# Nanobody mutations against a DUF2147 domain-containing protein

The target, a DUF2147 domain-containing protein from a Bacteroidota bacterium: MKSQRLIGILFILMAGKGVPAQSIEGVWKGTSSCQIKSSPCRDEIVVYHISKDSTGKSYEVIANKMVEGKEEHMGTLNFTYDDKQKVFVSVDSARNARWDFKLTGNAMKGTLMYKGDLYRLVDVKKEN

The starting nanobody: QVQLQESGGGLVQAGGSLRLSCAASGSISSIYYIGWYRQAPGKEREQVAGIDSDGDTYYADSVKGRFTISRDNDTVYLQMNSLKPEDTAVYYCAAYLKTKNRLFDEPAYWGQGTQVTVSS

The predicted pose of the binder on its target:
């Protein structure tokens, strides 16, 4: 009777490797397209600098736009990541505003809903 | 701080013209956009025109071709021609300021308003 040698293969699979959590920290660049004409809103090339905040439980996003080849600071937001739904969200209830991004690989696509209207469509990718 | 003062409102017959002024004072170097808004009785406030620091303009469809926004130094004007009874409202100017959080385009200061009444 010939025994089969399968022992080595099974040990690799027992490492318990799910797909690694997407790294959100870093620099993300892309476009933010204005959807509202009744405002000073304009299409932008955006650069987001994302790091964990001082609590370690959420993320600080330093949001800049490109103006004549240089970054101009637009604001800083605090985001949370819902790993179950793969969404990256910032809510400002006082402004009736919500940033909502879907993370797929090294891309984030999403929206700013502001005062009940779609205000921006955002499409960014992580820089190398 | 910024103060805004509207003037130039009044009573006019349909087809007539008015010119509104919005004089800005105070820390005005931080203004990047001025909007003209109106609110008729029983209606929500709506933006009718706007102008940014580069001179780019916006007009609501309801006023396009009849209203012209312009800026001369610290004063923004709204020239209103071919006025209709539907243009009857309180008109406000609003200033948008550079802030730490410029991700939301929202007015920081409002004027007190000036009444425009267009009789038929």
């Amino acid at each position: 009777m010939k025994s089969q040698r399968l022992i080595g293969i099974l040990f690799i699979l027992m490492a318990g490797k799910g797909v690694p959590a997407q790294s959100i920290e870093g620099v993300w660049k892309g476009t933010s397209s204005c959807q509202i004409k009744s405002s000073p809103c304009r299409d932008e090339i955006v650069v987001y600098h994302i790091s964990k905040d001082s609590t370690g439980k959420s993320y600080e996003v330093i949001a800049n736009k490109m103006v004549e080849g240089k970054e101009e600071h637009m604001g800083t937001l605090n985001f949370t990541y819902d790993d179950k739904q793969k969404v990256f969200v910032s809510v400002d209830s006082a402004r009736n505003a919500r940033w909502d991004f879907k993370l797929t690989g090294n891309a984030m696509k999403g929206t700013l809903m502001y005062k009940g209207d779609l205000y921006r469509l955002v499409d960014v990718k992580k820089e190398n | 701080q910024v103060q805004l003062q509207e003037s130039g409102g009044g009573l006019v017959q349909a087809g007539g013209s008015l010119r509104l002024s919005c004089a800005a004072s105070g820390s005005i170097s931080s203004i990047y956009y001025i909007g003209w808004y109106r609110q008729a009785p029983g209606k929500e406030r709506e933006q009718v025109a706007g102008i940014d620091s580069d001179g780019d303009t916006y007009y609501a469809d309801s006023v396009k071709g009849r209203f012209t926004i312009s800026r001369d130094n610290d004063t923004v004007y709204l020239q209103m021609n071919s006025l209709k009874p539907e243009d009857t409202a309180v008109y406000y100017c609003a200033a948008y300021l550079k802030t730490k959080n410029r991700l939301f385009d929202e007015p920081a200061y409002w004027g007190q308003g000036t009444q425009v009444t267009v009789s038929s």

The target site combines a loop, Lys37 to Arg42, with a hydrophobic strand surface that includes Met74, Leu77, Trp99 and Leu112. The starting binder meets the loop with all three complementarity-determining regions (CDRs) and the strands with CDR3. Numbering is sequential along each chain, not by an antibody scheme.

All structures and changes in binding come from computation, not laboratory measurement. Each step mutates the template, the best binder so far.

## Step 1

What follows from mutating leucine 103 to tyrosine and phenylalanine 104 to valine in CDR3?

Prediction: Predicted affinity rises, and this design becomes the template. Tyr103 keeps leucine's contacts with target Leu77 and Trp99, leaves Met74, reaches Leu112 and hydrogen-bonds to Asp92. The smaller Val104 gives up target Leu77, Ala97 and Leu112 and gains Tyr119. It may make room for the tyrosine, but neither mutation is tested alone.

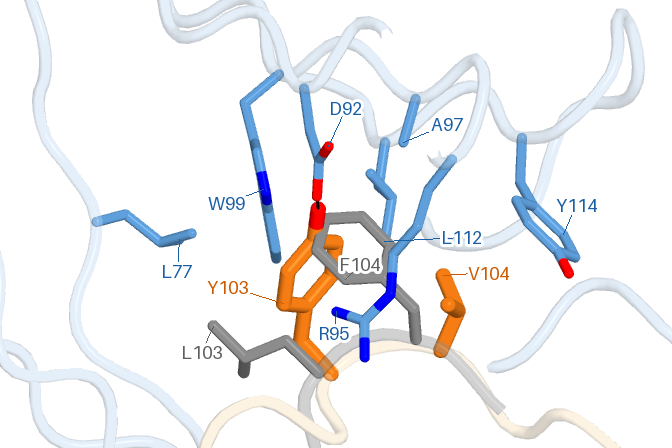
Leucine 103 to tyrosine and phenylalanine 104 to valine, old side chains gray and new orange, with target Leu77, Asp92 and Trp99 in blue. The close-ups each come from a single predicted structure, whose polar contacts are dashed; the text follows the consensus of the predictions, so the two can differ.

## Step 2

How does tyrosine 96 to tryptophan, in CDR3, fare?

Prediction: It comes out far behind in the prediction. Either ring rests against target Pro40, but binder Asp105 loses hydrogen bonds to target Cys41 and Tyr119. The larger ring may disturb the arrangement of CDR3.

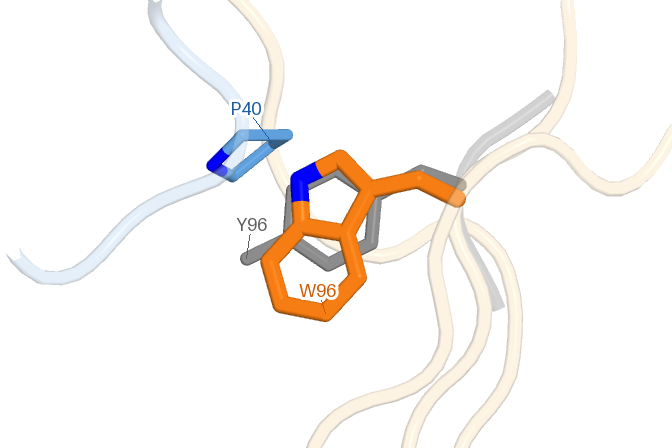
Tyrosine 96 to tryptophan beside target Pro40.

## Step 3

What about aspartate 52 to isoleucine in CDR2, with arginine 102 to tyrosine and aspartate 105 to asparagine in CDR3?

Prediction: Predicted affinity falls sharply. Ile52 meets target Arg42 more fully, but Tyr102 cannot keep arginine's salt bridge to target Glu72, and Asn105 lets go of target Pro40, Cys41 and Tyr119. These CDR3 losses plausibly outweigh new salt bridges elsewhere.

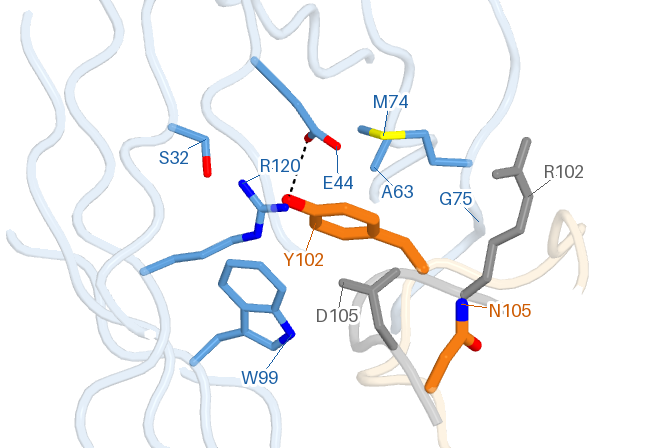
Arginine 102 to tyrosine and aspartate 105 to asparagine, with target Met74, Gly75 and Trp99.

## Step 4

What happens with tyrosine 33 to leucine, in CDR1, and aspartate 105 to glutamate?

Prediction: Predicted affinity decreases. Both positions still touch target Pro40. Glu105 keeps the backbone hydrogen bond to target Tyr119 but loses aspartate's other two, and its longer side chain approaches target Glu44. Repulsion between these like charges may contribute.

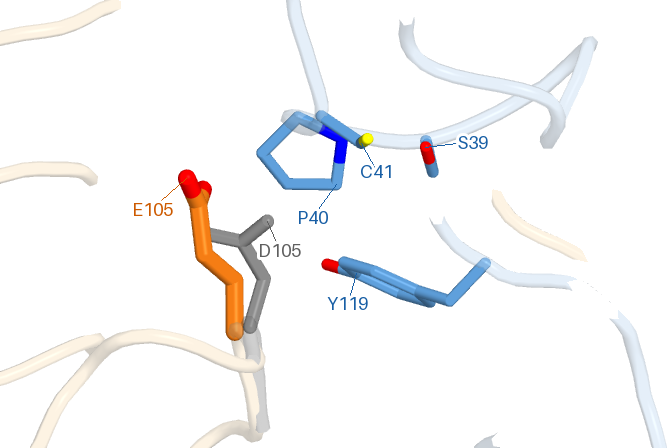
Aspartate 105 to glutamate, with target Pro40, Cys41 and Tyr119.

## Step 5

What does aspartate 52 to tyrosine do?

Prediction: Predicted affinity increases, and the mutation enters the template. Aspartate only grazes target Arg42, whereas tyrosine lies against Arg42 and Pro40 and hydrogen-bonds to the proline's backbone. Binder Asp54 and Asp56 also gain salt bridges to that arginine. Fuller coverage of the loop probably explains the gain.

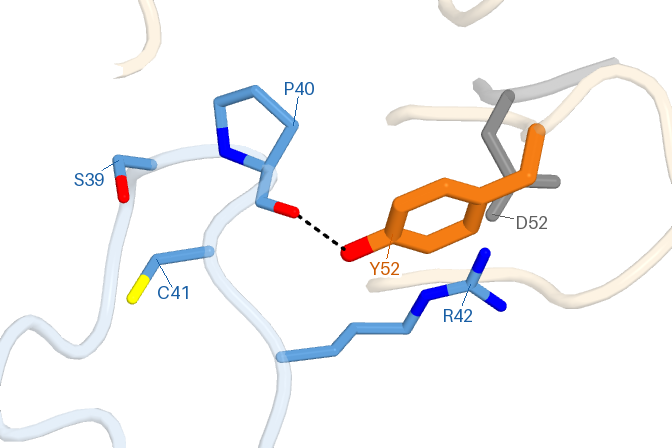
Aspartate 52 to tyrosine, with target Pro40 and Arg42.

## Step 6

How does tyrosine 103 to threonine compare?

Prediction: Predicted affinity is about level, and the template keeps tyrosine. Threonine touches target Met74 and Trp99 but loses Leu77, Leu112 and the Asp92 hydrogen bond, so that bond appears dispensable. Binder Val104 picks up target Leu112, perhaps compensating in part.

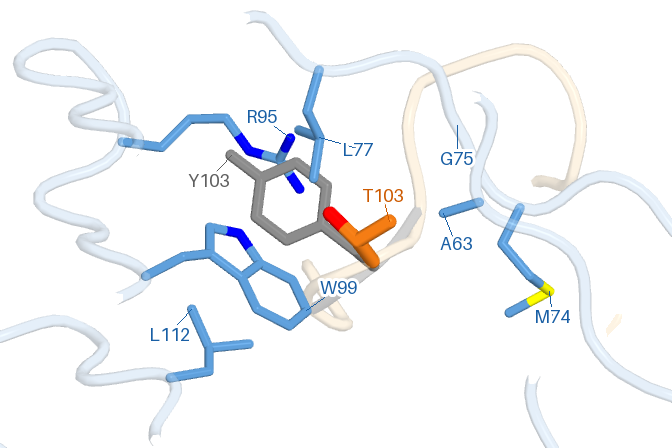
Tyrosine 103 to threonine, with target Met74, Leu77 and Trp99.

## Step 7

And tyrosine 103 to serine?

Prediction: This variant comes out behind in the prediction. Tyrosine's packing gives way to glancing contact with target Met74, Trp99 and Leu112. Binder Val104 again reaches target Leu112, so the difference from threonine may lie in the missing methyl group and the packing it offers.

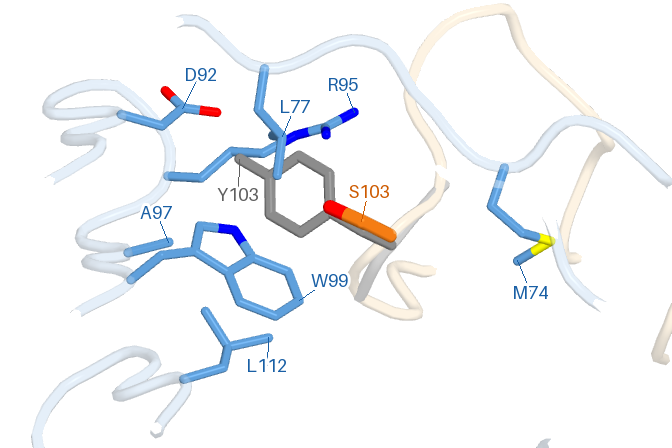
Tyrosine 103 to serine, with target Met74, Trp99 and Leu112.

## Step 8

What results from tyrosine 33 to asparagine, tyrosine 52 to valine and aspartate 56 to phenylalanine?

Prediction: The trio comes out ahead in the prediction and is carried forward in the template. Asn33 and Val52 both stay against target Pro40, though valine loses the hydrogen bond there and the Arg42 contact. In CDR2, Phe56 replaces a salt bridge with packing against target Arg42, whose flat, charged group suits an aromatic partner. Binder Tyr58 gains target Ser39 and Pro40. No single mutation can take the credit.

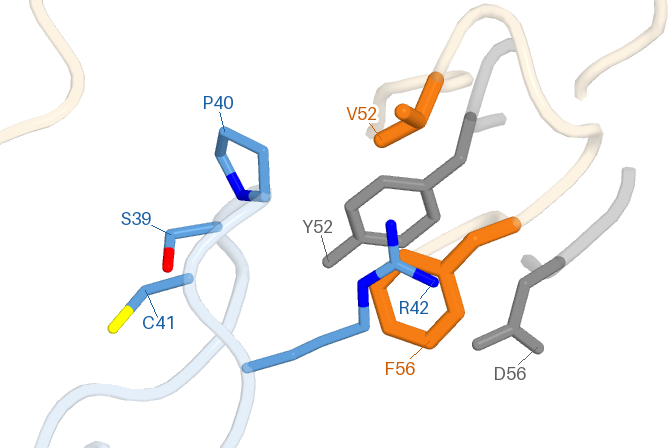
Tyrosine 52 to valine and aspartate 56 to phenylalanine, with target Pro40 and Arg42.

## Step 9

How do valine 52 to alanine, aspartate 54 to valine and tyrosine 96 to glutamate fare together?

Prediction: Predicted affinity falls steeply, and the binder cannot be placed reliably. In the template, Val52 and Tyr96 touch target Pro40, while binder Asp54 pairs with target Arg42. Removing both packing surface and a complementary charge is a possible cause.

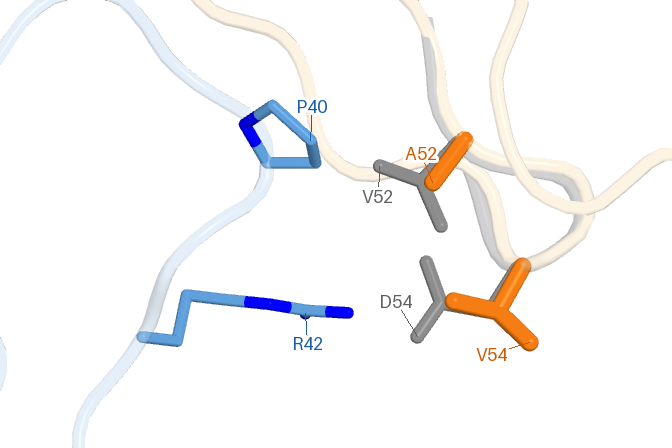
Valine 52 to alanine and aspartate 54 to valine, laid onto the template's pose beside target Pro40 and Arg42.

## Step 10

What about tyrosine 103 to glutamate with aspartate 105 to tyrosine?

Prediction: The pair lands far behind in the prediction. Glu103 gains a salt bridge to target Arg120 but leaves Leu77, Leu112 and Asp92. Tyr105 retains target Pro40 but only the backbone hydrogen bond to Tyr119. Charge on a hydrophobic surface and the lost bonds could both matter.

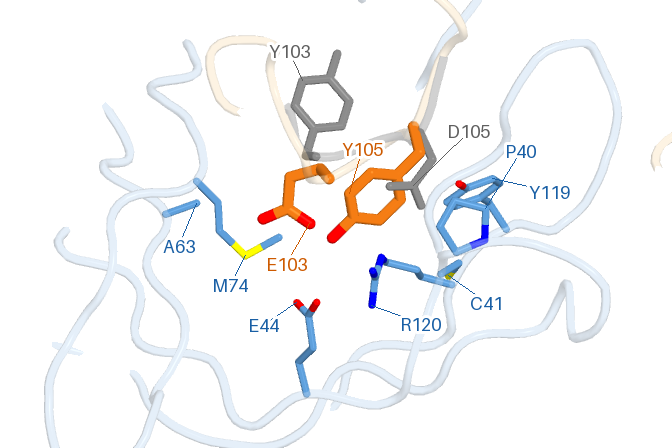
Tyrosine 103 to glutamate and aspartate 105 to tyrosine, with target Pro40, Tyr119 and Arg120.

## Step 11

What follows from tyrosine 59 to serine, in CDR2, and arginine 102 to tryptophan?

Prediction: Predicted affinity decreases greatly. Trp102 reaches a broad hydrophobic patch, including target Tyr48, Val61 and Phe79, but forfeits the Glu72 salt bridge and the Met74 backbone hydrogen bond. Position 59 loses its backbone bond to target Ser38. Extra packing apparently cannot replace these polar links.

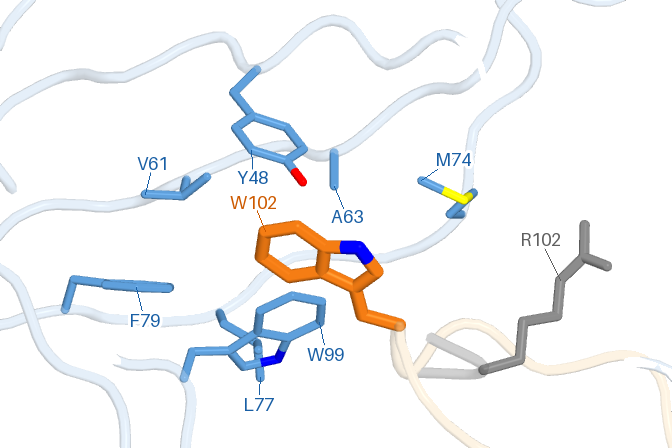
Arginine 102 to tryptophan, with the old binder laid onto the new pose near target Tyr48, Met74 and Phe79.

## Step 12

What does tyrosine 103 to glutamate do alone?

Prediction: Predicted affinity falls a long way. Glutamate touches target Met74 and Trp99, abandoning Leu77, Leu112 and Asp92, and binder Asn33 and Val52 slip off target Pro40. Threonine makes similar local contacts at no clear cost in an earlier template, which suggests that the charge is the problem.

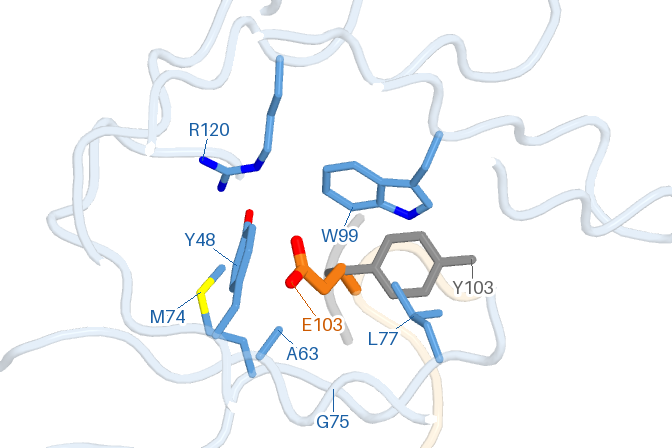
Tyrosine 103 to glutamate, with target Met74, Leu77 and Trp99.

## Step 13

How do phenylalanine 56 to aspartate, tyrosine 103 to phenylalanine and valine 104 to phenylalanine compare with the template?

Prediction: They come out far behind in the prediction. Asp56 trades packing for a salt bridge to target Arg42, while binder Asp54 loses its own. Phe103 lacks the hydroxyl that bonds to target Asp92 and shifts toward Ala63 and Met74, while binder Phe104 takes over target Leu112 and leaves Tyr119. The adjacent rings may compete for space, though the effects cannot be separated.

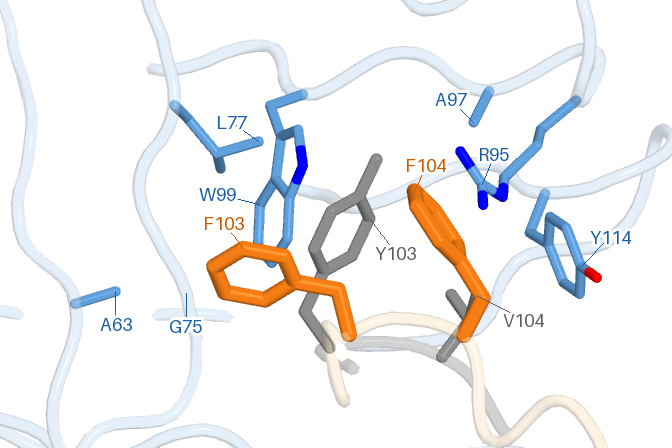
Tyrosine 103 to phenylalanine and valine 104 to phenylalanine, with target Ala63, Trp99 and Tyr114.

## Step 14

What happens with tyrosine 58 to arginine and tyrosine 59 to glutamine in CDR2?

Prediction: There is a large decrease in predicted affinity. Arg58 hydrogen-bonds to the target backbone at Ser38 and Cys41 but loses the ring's contact with Ser39 and Pro40. Binder Gln59 and framework Gln47 both lack the template's bonds to target Ser38, suggesting a looser fit along the loop.

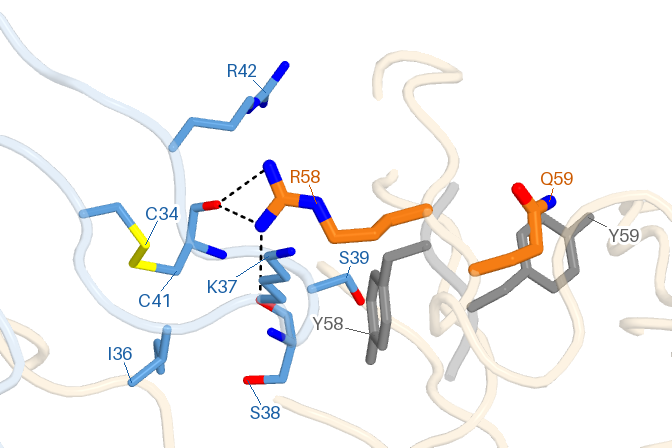
Tyrosine 58 to arginine and tyrosine 59 to glutamine, with target Ser38, Ser39 and Cys41.

## Step 15

What results from tyrosine 59 to alanine, tyrosine 96 to arginine and tyrosine 103 to lysine?

Prediction: Predicted affinity falls heavily. The template's tyrosines meet target Ser38, Pro40 and the Trp99 patch, respectively. The variant's placement is too uncertain for its contacts to explain the result.

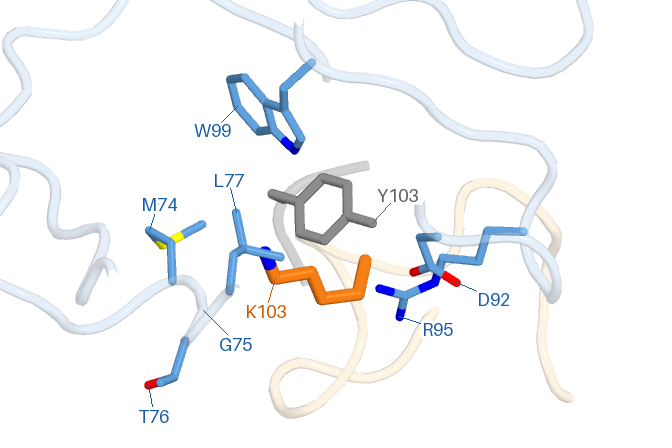
Tyrosine 103 to lysine, laid onto the template's pose near target Leu77, Asp92 and Trp99.

## Step 16

How do tyrosine 103 to aspartate and aspartate 105 to serine fare?

Prediction: The design ends up far behind in the prediction. Asp103 pairs with target Arg120 but leaves Leu77 and Trp99. Ser105 loses target Pro40 and Tyr119 and merely brushes Tyr114. Binder Asn33, Val52 and Tyr96 also release target Pro40, so both parts of the site seem affected.

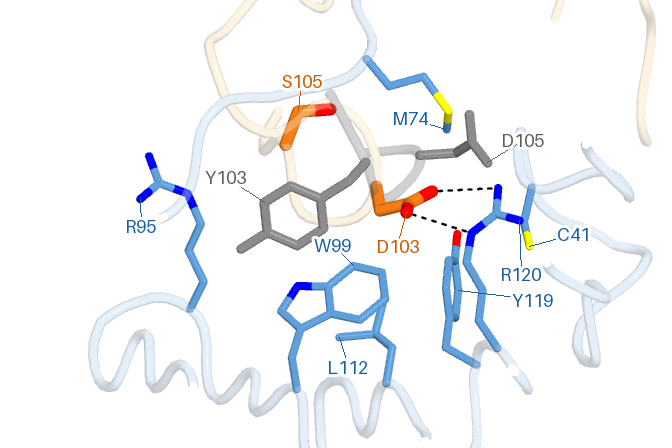
Tyrosine 103 to aspartate and aspartate 105 to serine, with target Trp99, Tyr119 and Arg120.

## Step 17

What about tyrosine 58 to leucine, arginine 102 to serine and tyrosine 103 to arginine?

Prediction: Predicted affinity decreases sharply, and no dependable binding arrangement emerges. The replaced side chains cover the target loop, pair with its Glu72 and lie against its Trp99. Losing any of these could contribute.

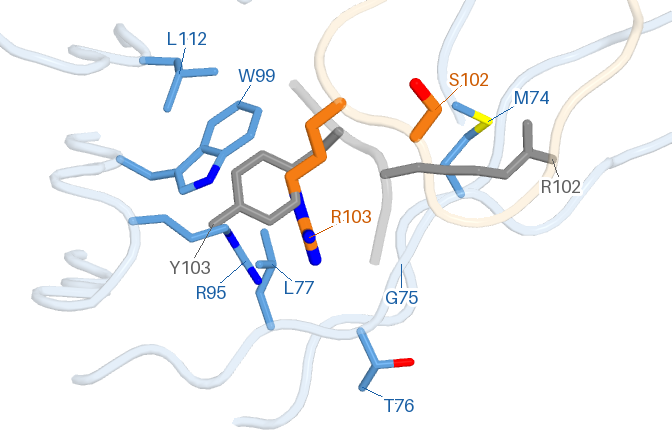
Tyrosine 103 to arginine and arginine 102 to serine, with target Met74, Leu77 and Trp99.

## What the target wants

The best design carries the mutations of steps 1 and 8, with valine replacing the tyrosine from step 5. It comes out far ahead of the start in the prediction, with a confidently modelled interface.

Its sequence: QVQLQESGGGLVQAGGSLRLSCAASGSISSIYNIGWYRQAPGKEREQVAGIVSDGFTYYADSVKGRFTISRDNDTVYLQMNSLKPEDTAVYYCAAYLKTKNRYVDEPAYWGQGTQVTVSS

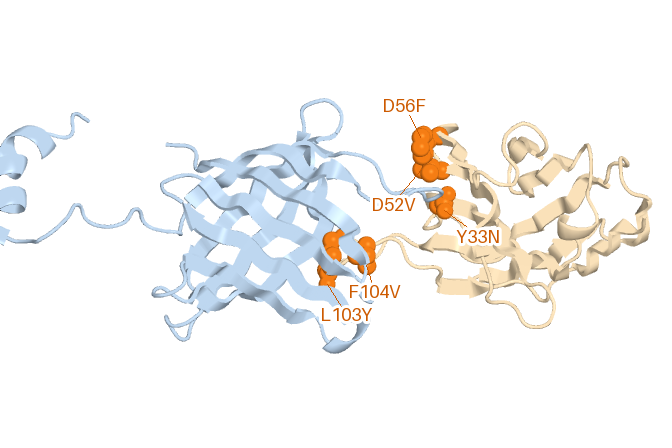
The final complex, target pale blue and binder pale orange, with side chains that differ from the start as orange spheres.

At the loop, the predictions favor surrounding target Pro40 with binder Tyr58 and Tyr96, alongside the smaller Asn33 and Val52. Target Arg42 takes an acidic and an aromatic partner, binder Asp54 and Phe56, while target Ser38 hydrogen-bonds to binder Gln47 and Tyr59.

On the strands, they favor binder Arg102 for target Glu72 and Met74, and the short, acidic binder Asp105 for target Tyr119. Binder position 103 suits an uncharged side chain able to pack, with tyrosine and threonine about level where compared, beside a compact Val104. Binder Glu106 pairs with target Arg95 but is never varied.

The predictions disfavor tryptophan at binder position 96 and serine or glutamate at 103. Other charges at 103 and replacements of binder Tyr58, Tyr59, Arg102 or Asp105 also fall behind, though only tested in combinations. A new salt bridge or extra packing offers no assured gain when existing contacts are displaced.